Researcher: The target is the bacterial iron-sulfur cluster assembly protein SufB: MKYSTVQNWFPGDNNTGGILNFVTKRALCEGENSKMSWTQSETGSAITWKYPSCILRGDNSIGEFFSVALTSGHQQADTGTKMIHIGKNTRSTIISKGISAGHSQNSYRGLVKIMPTATNARNYTQCDSMLIGPDCGAHTFPYVECRNNSAQLEHEATTSRIGEDQLFYCLQRGISEDDAISMIVNGFCKDVFSELPLEFAVEAQKLLAISLEHSVG

The starting minibinder is: MDFEKLMRFAAKYVSKIADYVFFGDSLFAEAKDKKILEELMRLAKEDGFDARVVDDYLEIYPKR

Predicted starting complex, target first:
Amino acid sequence: MKYSTVQNWFPGDNNTGGILNFVTKRALCEGENSKMSWTQSETGSAITWKYPSCILRGDNSIGEFFSVALTSGHQQADTGTKMIHIGKNTRSTIISKGISAGHSQNSYRGLVKIMPTATNARNYTQCDSMLIGPDCGAHTFPYVECRNNSAQLEHEATTSRIGEDQLFYCLQRGISEDDAISMIVNGFCKDVFSELPLEFAVEAQKLLAISLEHSVG
Amino acid sequence: MDFEKLMRFAAKYVSKIADYVFFGDSLFAEAKDKKILEELMRLAKEDGFDARVVDDYLEIYPKR
């Protein structure tokens, strides 16, 4: 059995602001019962392309992709996942959280491919987007190719504006709008942040908070 | 809901918190100094949460 875990986190502003972030990563789960889990947080890039892929060859292998992508100003993010199921009883989970503010555009592209050999494969995909302000957008482009009729594929997608009740409560406490938005976004991302080591989750939140400053136009 | 209560606690005492993250069912908060950390722990317990120190953070979570 071959097991691997890949975690990739790219803070956008450690040395300078406005970084272009281009990442292509592949994982191969060859062994029976192997597992790969990928968690990422994307902020601070003018244009982001991130398309990790996981090939689930070994029977009972598991692939997980957890992502937060924040865009503000005029930034564009195009993030996505490729989950390719080859082995029997393979499972994949995708949770993607997109946050758009300002005049930004945030897109998720997902490919789930179930090969003819992937008997009883399962995929769960959850794509949630939060819109902050009237001039931004979020887009989901799922692609599913299923060549085995025993597979179970579930896809949930939501797009909603930032919760007005939560924002109002924070503002009534004298919290600035930027800080209130940051706190609400922190909660929106908690299930992805929980897949990081705590210190990385704290850093990811700090970077999100910085990127959200003055994002409401 | 338990998460909504955690968020309201964080908002109520945000001036005492340096860095924080919502993590699973918990709020992890770094206090602005050690004296404030002890105060935050007391305030969390008064508001009906449990709290414990984890490394440099105060973990605040619903009672179980």

Modeller: All structures here, and all effects on binding, are computed rather than measured.

Researcher: What happens if the binder takes valine 14 to histidine and aspartate 19 to proline?

Modeller: Predicted affinity is higher, and both replacements are carried forward. His14, in the first helix, keeps valine's contacts with target Ile175 and Met183 and adds Asp179. In the following loop, Pro19 gives up a salt bridge to target Lys206, while binder Asp25 gains one to target Lys190. Neither replacement can be credited alone.

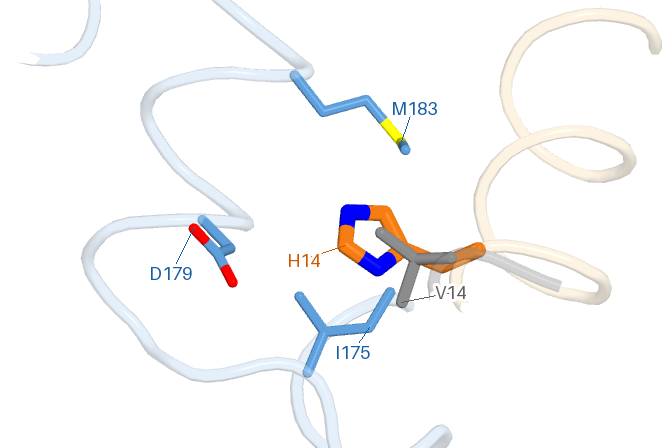
Valine 14 to histidine, with the old side chain gray, the new one orange, and target Ile175, Asp179 and Met183 blue. In every panel, a dashed line is a polar contact in that particular model; the text goes by what most predictions agree on, which may be fewer bonds.

Researcher: On that design, what about phenylalanine 23 to asparagine with glycine 24 to aspartate?

Modeller: This mutant is expected to be a much weaker binder. Phe23, on the first strand, lies against target Phe193, Ser194, Leu198 and Ala201; the short asparagine reaches only Ser194. Loop residue Asp24 loses glycine's backbone hydrogen bonding to target Lys190 and sits near target Asp191, which may repel it.

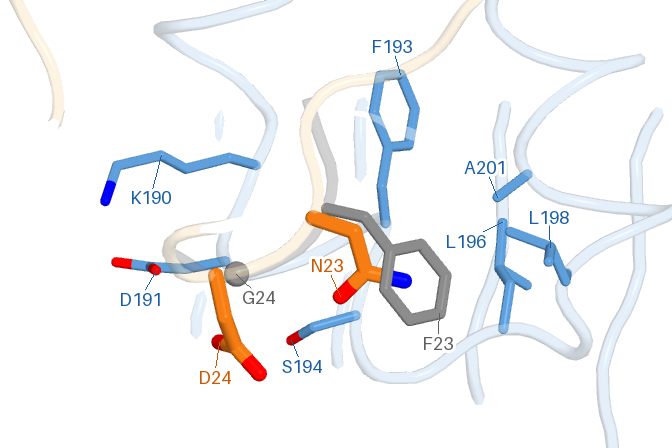
Phenylalanine 23 to asparagine and glycine 24 to aspartate, near target Lys190, Asp191, Phe193 and Leu198.

Researcher: And alanine 11 to glutamine with tyrosine 20 to glutamine?

Modeller: It comes out far behind in the prediction, with no reliable placement on the target. Binder Ala11 normally touches target Tyr169, and binder Tyr20 covers target Met183. Polar amides may suit these largely nonpolar surfaces poorly.

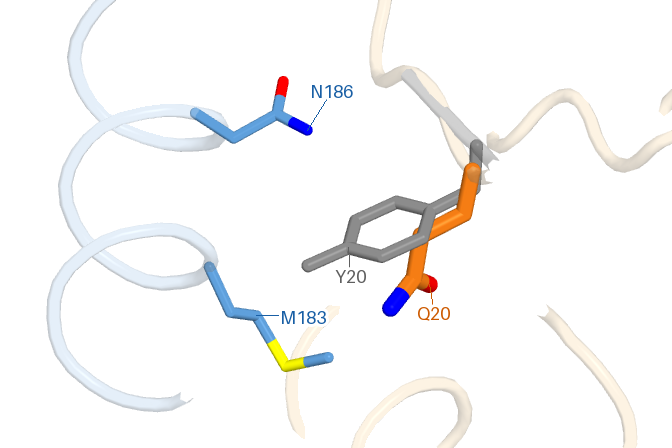
Tyrosine 20 to glutamine, overlaid on the earlier design's pose beside target Met183 and Asn186.

Researcher: How about lysine 12 to arginine with tyrosine 57 to leucine?

Modeller: By the model, it is far less likely to bind, and its position is uncertain. In the best design so far, Lys12 only grazes target Tyr169 and Arg173, while Tyr57, on the fourth strand, meets target Leu198 and Val202. Leucine might lack the ring's reach, though arginine could also contribute.

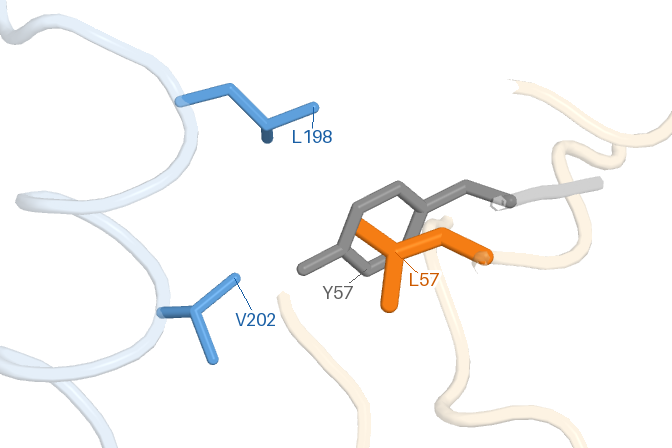
Tyrosine 57 to leucine, beside target Leu198 and Val202.

Researcher: What does arginine 8 to methionine do?

Modeller: Predicted affinity is lower. Either side chain rests against target Tyr169, but neighbouring binder Met7 loses its contacts with target Gln166, Met183 and Ile184. The cost may therefore lie in how the helix sits.

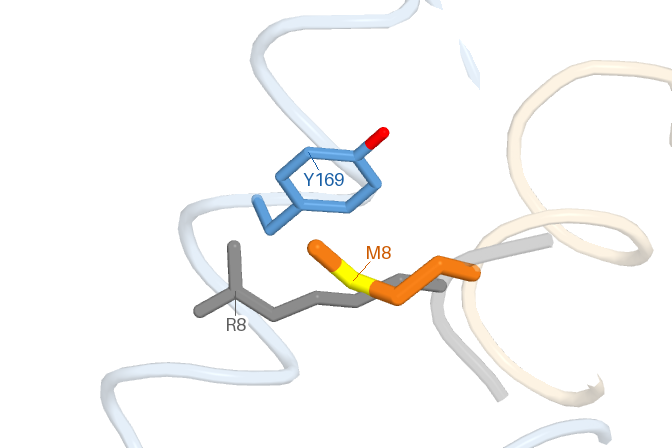
Arginine 8 to methionine, next to target Tyr169.

Researcher: What about phenylalanine 3 to tyrosine with methionine 7 to phenylalanine?

Modeller: The pair comes out behind in the prediction. Binder Tyr3 still meets target Gly187 and Lys190, and binder Phe7 adds target Cys170. However, binder Ala10 and Phe22 lose target Met183, and binder Gly24 loses a hydrogen bond to target Lys190. This mutant alone cannot separate the two helix replacements.

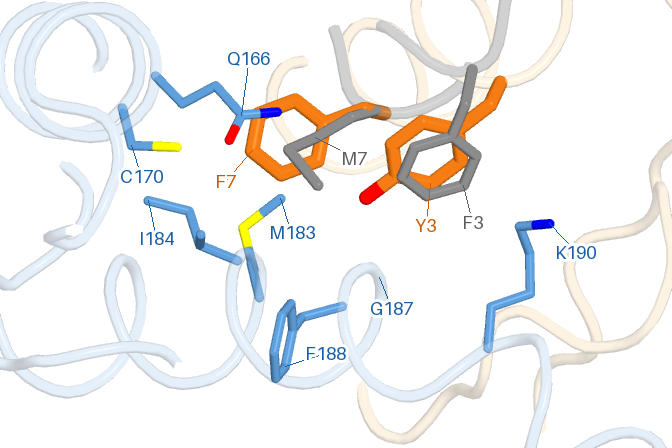
Phenylalanine 3 to tyrosine and methionine 7 to phenylalanine, near target Cys170, Met183, Gly187 and Lys190.

Researcher: And phenylalanine 22 to isoleucine with tyrosine 57 to histidine?

Modeller: Expect a far weaker binder, for which the model finds no dependable arrangement. Phe22, on the first strand, normally lies over target Met183, Asn186 and Gly187, with its backbone hydrogen-bonded to Asn186. Branched isoleucine may fit there poorly, and histidine offers target Leu198 and Val202 a smaller, more polar ring.

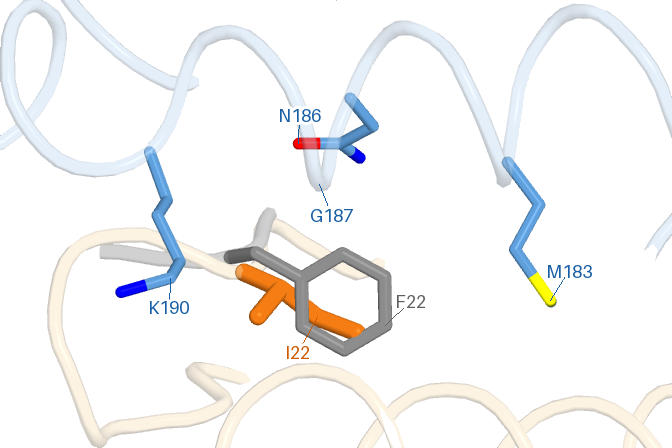
Phenylalanine 22 to isoleucine, overlaid on the earlier design's pose near target Met183, Asn186 and Gly187.

Researcher: What follows from tyrosine 20 to lysine with phenylalanine 28 to alanine?

Modeller: Predicted affinity is much lower, and no trustworthy complex emerges. The binder loses the ring at 20 that meets target Met183 and the second-strand ring at 28 that meets target Leu198. Reduced hydrophobic cover is a plausible cause.

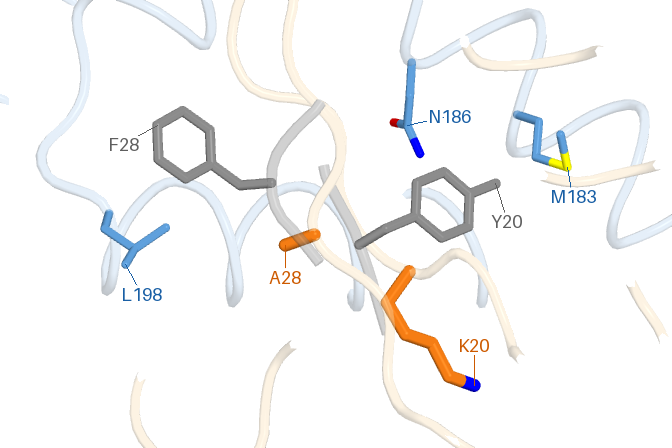
Tyrosine 20 to lysine and phenylalanine 28 to alanine, with target Met183, Asn186 and Leu198.

Researcher: How does methionine 7 to histidine fare with arginine 8 to glutamine?

Modeller: It falls far behind in the prediction, and its docking is unresolved. The original long side chains reach target Gln166, Met183 and Ile184 from position 7, and target Tyr169 from position 8. Histidine's polarity and glutamine's shorter reach may weaken that packing.

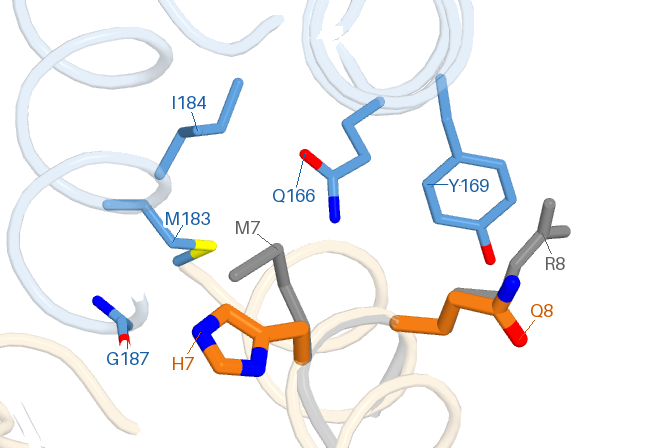
Methionine 7 to histidine and arginine 8 to glutamine, overlaid on the earlier design's pose near target Tyr169, Met183 and Ile184.

Researcher: What about lysine 12 to arginine with phenylalanine 22 to tyrosine?

Modeller: This mutant is much less likely to bind, by the model. Binder Arg12 brings its positive charge close to target Arg173. Binder Tyr22 keeps the backbone bond to target Asn186 but trades Met183 for Lys190, and binder Met7 and Ala10 also lose target Met183. Both repulsion and lost packing could matter.

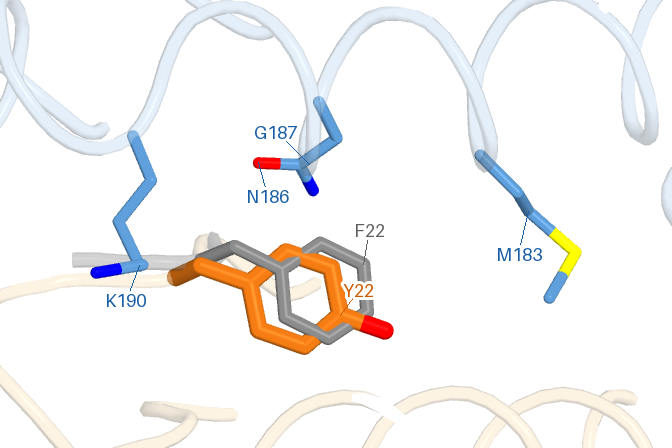
Phenylalanine 22 to tyrosine, among target Met183, Asn186, Gly187 and Lys190.

Researcher: And phenylalanine 3 to tyrosine with alanine 11 to valine?

Modeller: Predicted affinity is far lower. Binder Val11 reaches beyond target Tyr169 to Arg173, Ile175 and Met183, yet binder Ala10, His14 and Phe22 all lose that methionine. Binder Tyr3 also loses target Lys190. Extra bulk at 11 may gain contacts at its neighbours' expense.

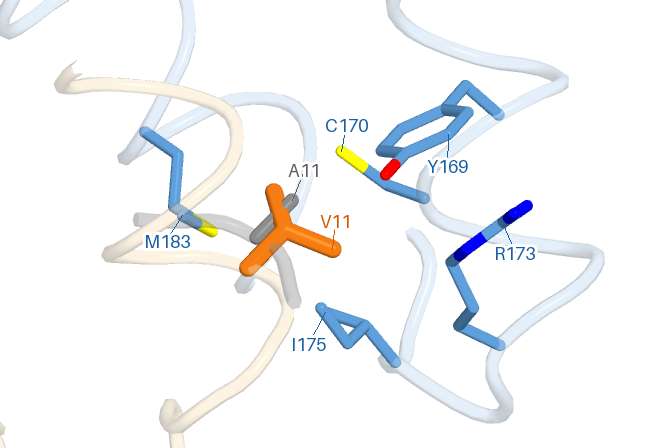
Alanine 11 to valine, among target Tyr169, Arg173, Ile175 and Met183.

Researcher: How about phenylalanine 22 to asparagine with phenylalanine 23 to leucine?

Modeller: It is expected to be a much weaker binder and cannot be placed with confidence. These adjacent strand rings normally span the target from Met183 and Gly187 across to Phe193 and Leu198. Smaller side chains probably cover that surface less well.

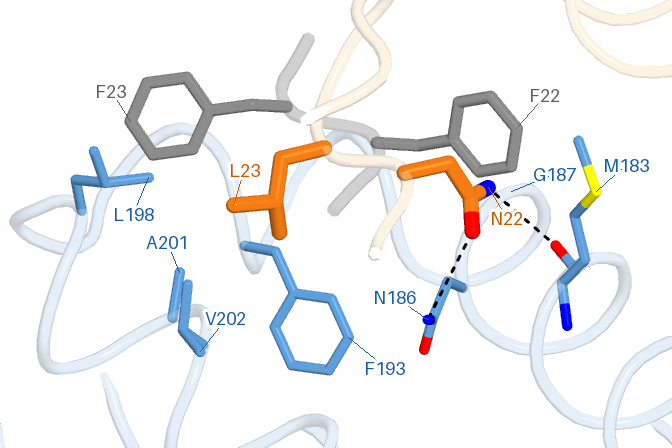
Phenylalanine 22 to asparagine and phenylalanine 23 to leucine, near target Met183, Gly187, Phe193 and Leu198.

Researcher: What does histidine 14 to lysine do?

Modeller: It comes out far behind in the prediction, without a settled binding position. Binder His14 touches target Ile175, Asp179 and Met183. Lysine might be expected to pair with that aspartate, so these contacts do not explain the drop.

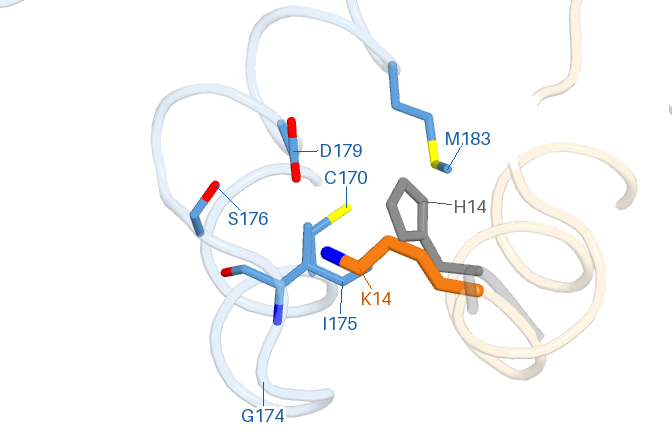
Histidine 14 to lysine, overlaid on the earlier design's pose near target Ile175, Asp179 and Met183.

Researcher: And methionine 7 to phenylalanine by itself?

Modeller: This is expected to be a stronger binder and becomes the best design so far. The ring keeps target Gln166, Met183 and Ile184 and adds Cys170, probably filling the space between those helices better. Binder Glu30 also gains a salt bridge to target Lys206. Binder Ala10 and Phe22 again lose target Met183, so that loss can be tolerated, and the earlier pair's setback points to tyrosine at 3.

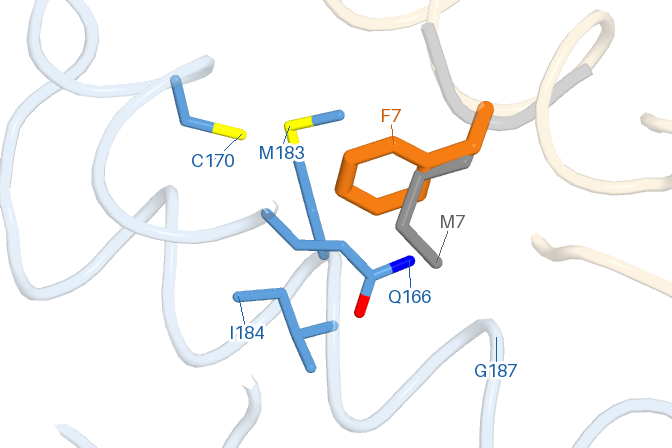
Methionine 7 to phenylalanine, among target Gln166, Cys170, Met183 and Ile184.

Researcher: With Phe7 in the binder, what does histidine 14 to lysine do?

Modeller: Predicted affinity is again much lower, with no credible placement. Here the histidine also hydrogen-bonds to target Asp179, and flexible lysine may hold this part of the helix less securely.

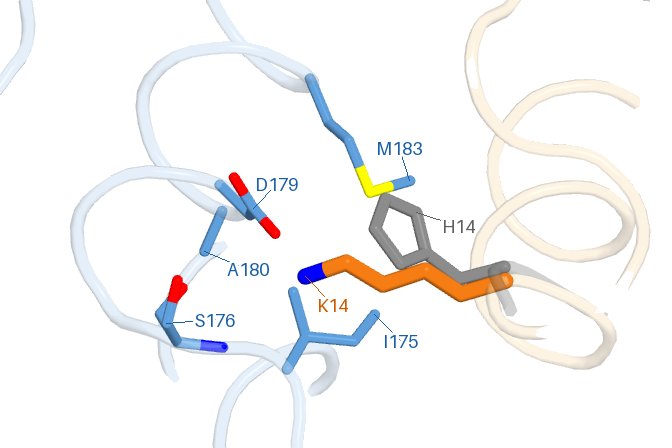
Histidine 14 to lysine, overlaid on the earlier design's pose beside target Ile175, Asp179, Ala180 and Met183.

Researcher: What about phenylalanine 23 to lysine?

Modeller: It comes out ahead in the prediction and is kept. Lys23 retains the ring's contacts with target Phe193, Ser194, Leu198 and Ala201, and adds hydrogen bonds to the target backbone at Ser194 and Leu196. Its long carbon chain apparently supplies packing that asparagine cannot, while its amino group reaches the carbonyl oxygens.

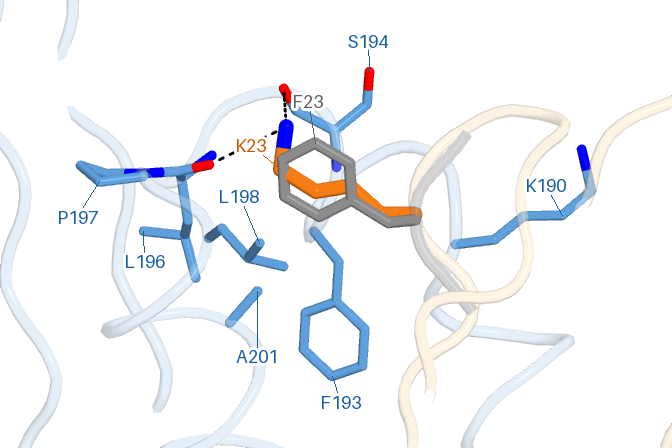
Phenylalanine 23 to lysine, near target Phe193, Ser194, Leu196 and Leu198.

Researcher: With Phe7 and Lys23 in the binder, what does histidine 14 to lysine do?

Modeller: Predicted affinity is about unchanged, so histidine stays. Lys14 now keeps the contacts with target Ile175, Asp179 and Met183 and forms a salt bridge to Asp179. Perhaps firmer anchoring at 23 lets the binder tolerate a previously costly replacement.

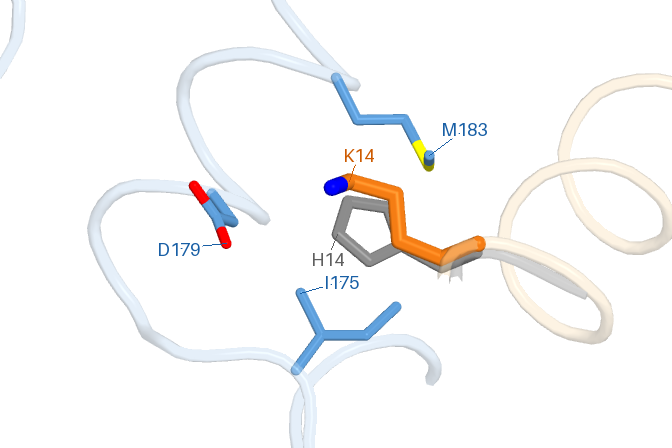
Histidine 14 to lysine, beside target Ile175, Asp179 and Met183.

Researcher: Which design is best overall?

Modeller: The one carrying Phe7, His14, Pro19 and Lys23. It is expected to be a far stronger binder than the start, and its interface is confidently predicted. Its sequence is: MDFEKLFRFAAKYHSKIAPYVFKGDSLFAEAKDKKILEELMRLAKEDGFDARVVDDYLEIYPKR

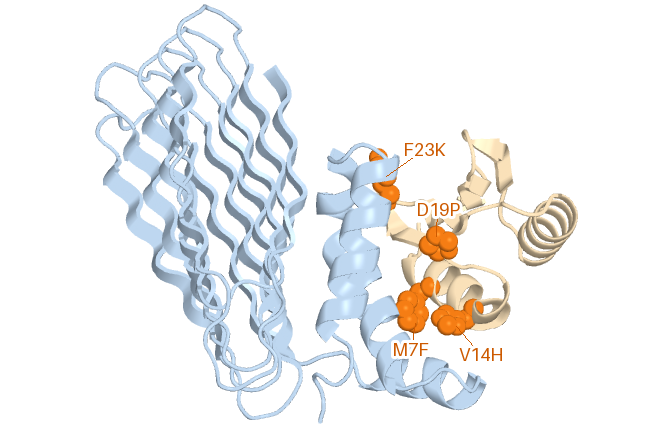
The final complex, with the target pale blue, the binder pale orange, and side chains that differ from the start as orange spheres.

Researcher: What does this target want from a binder?

Modeller: The predictions favor a helix and a strand that together cover the target around Met183 and Leu198. On the binder's helix, they prefer phenylalanine to methionine at 7, arginine to methionine at 8, and phenylalanine to tyrosine at 3. Histidine is the safer choice at 14, where lysine is tolerated only with Lys23 present. On the strand, they favor lysine at 23, which both packs and hydrogen-bonds to the target backbone.

They also support keeping binder Ala11 small, retaining Tyr20, Phe22, Phe28 and Tyr57, and preserving the backbone bonds from positions 22 and 24 to target Asn186 and Lys190, although that evidence comes from paired replacements. With the same caution, they argue against short polar side chains over the hydrophobic patches, aspartate at 24 beside target Asp191, and arginine at 12 beside target Arg173.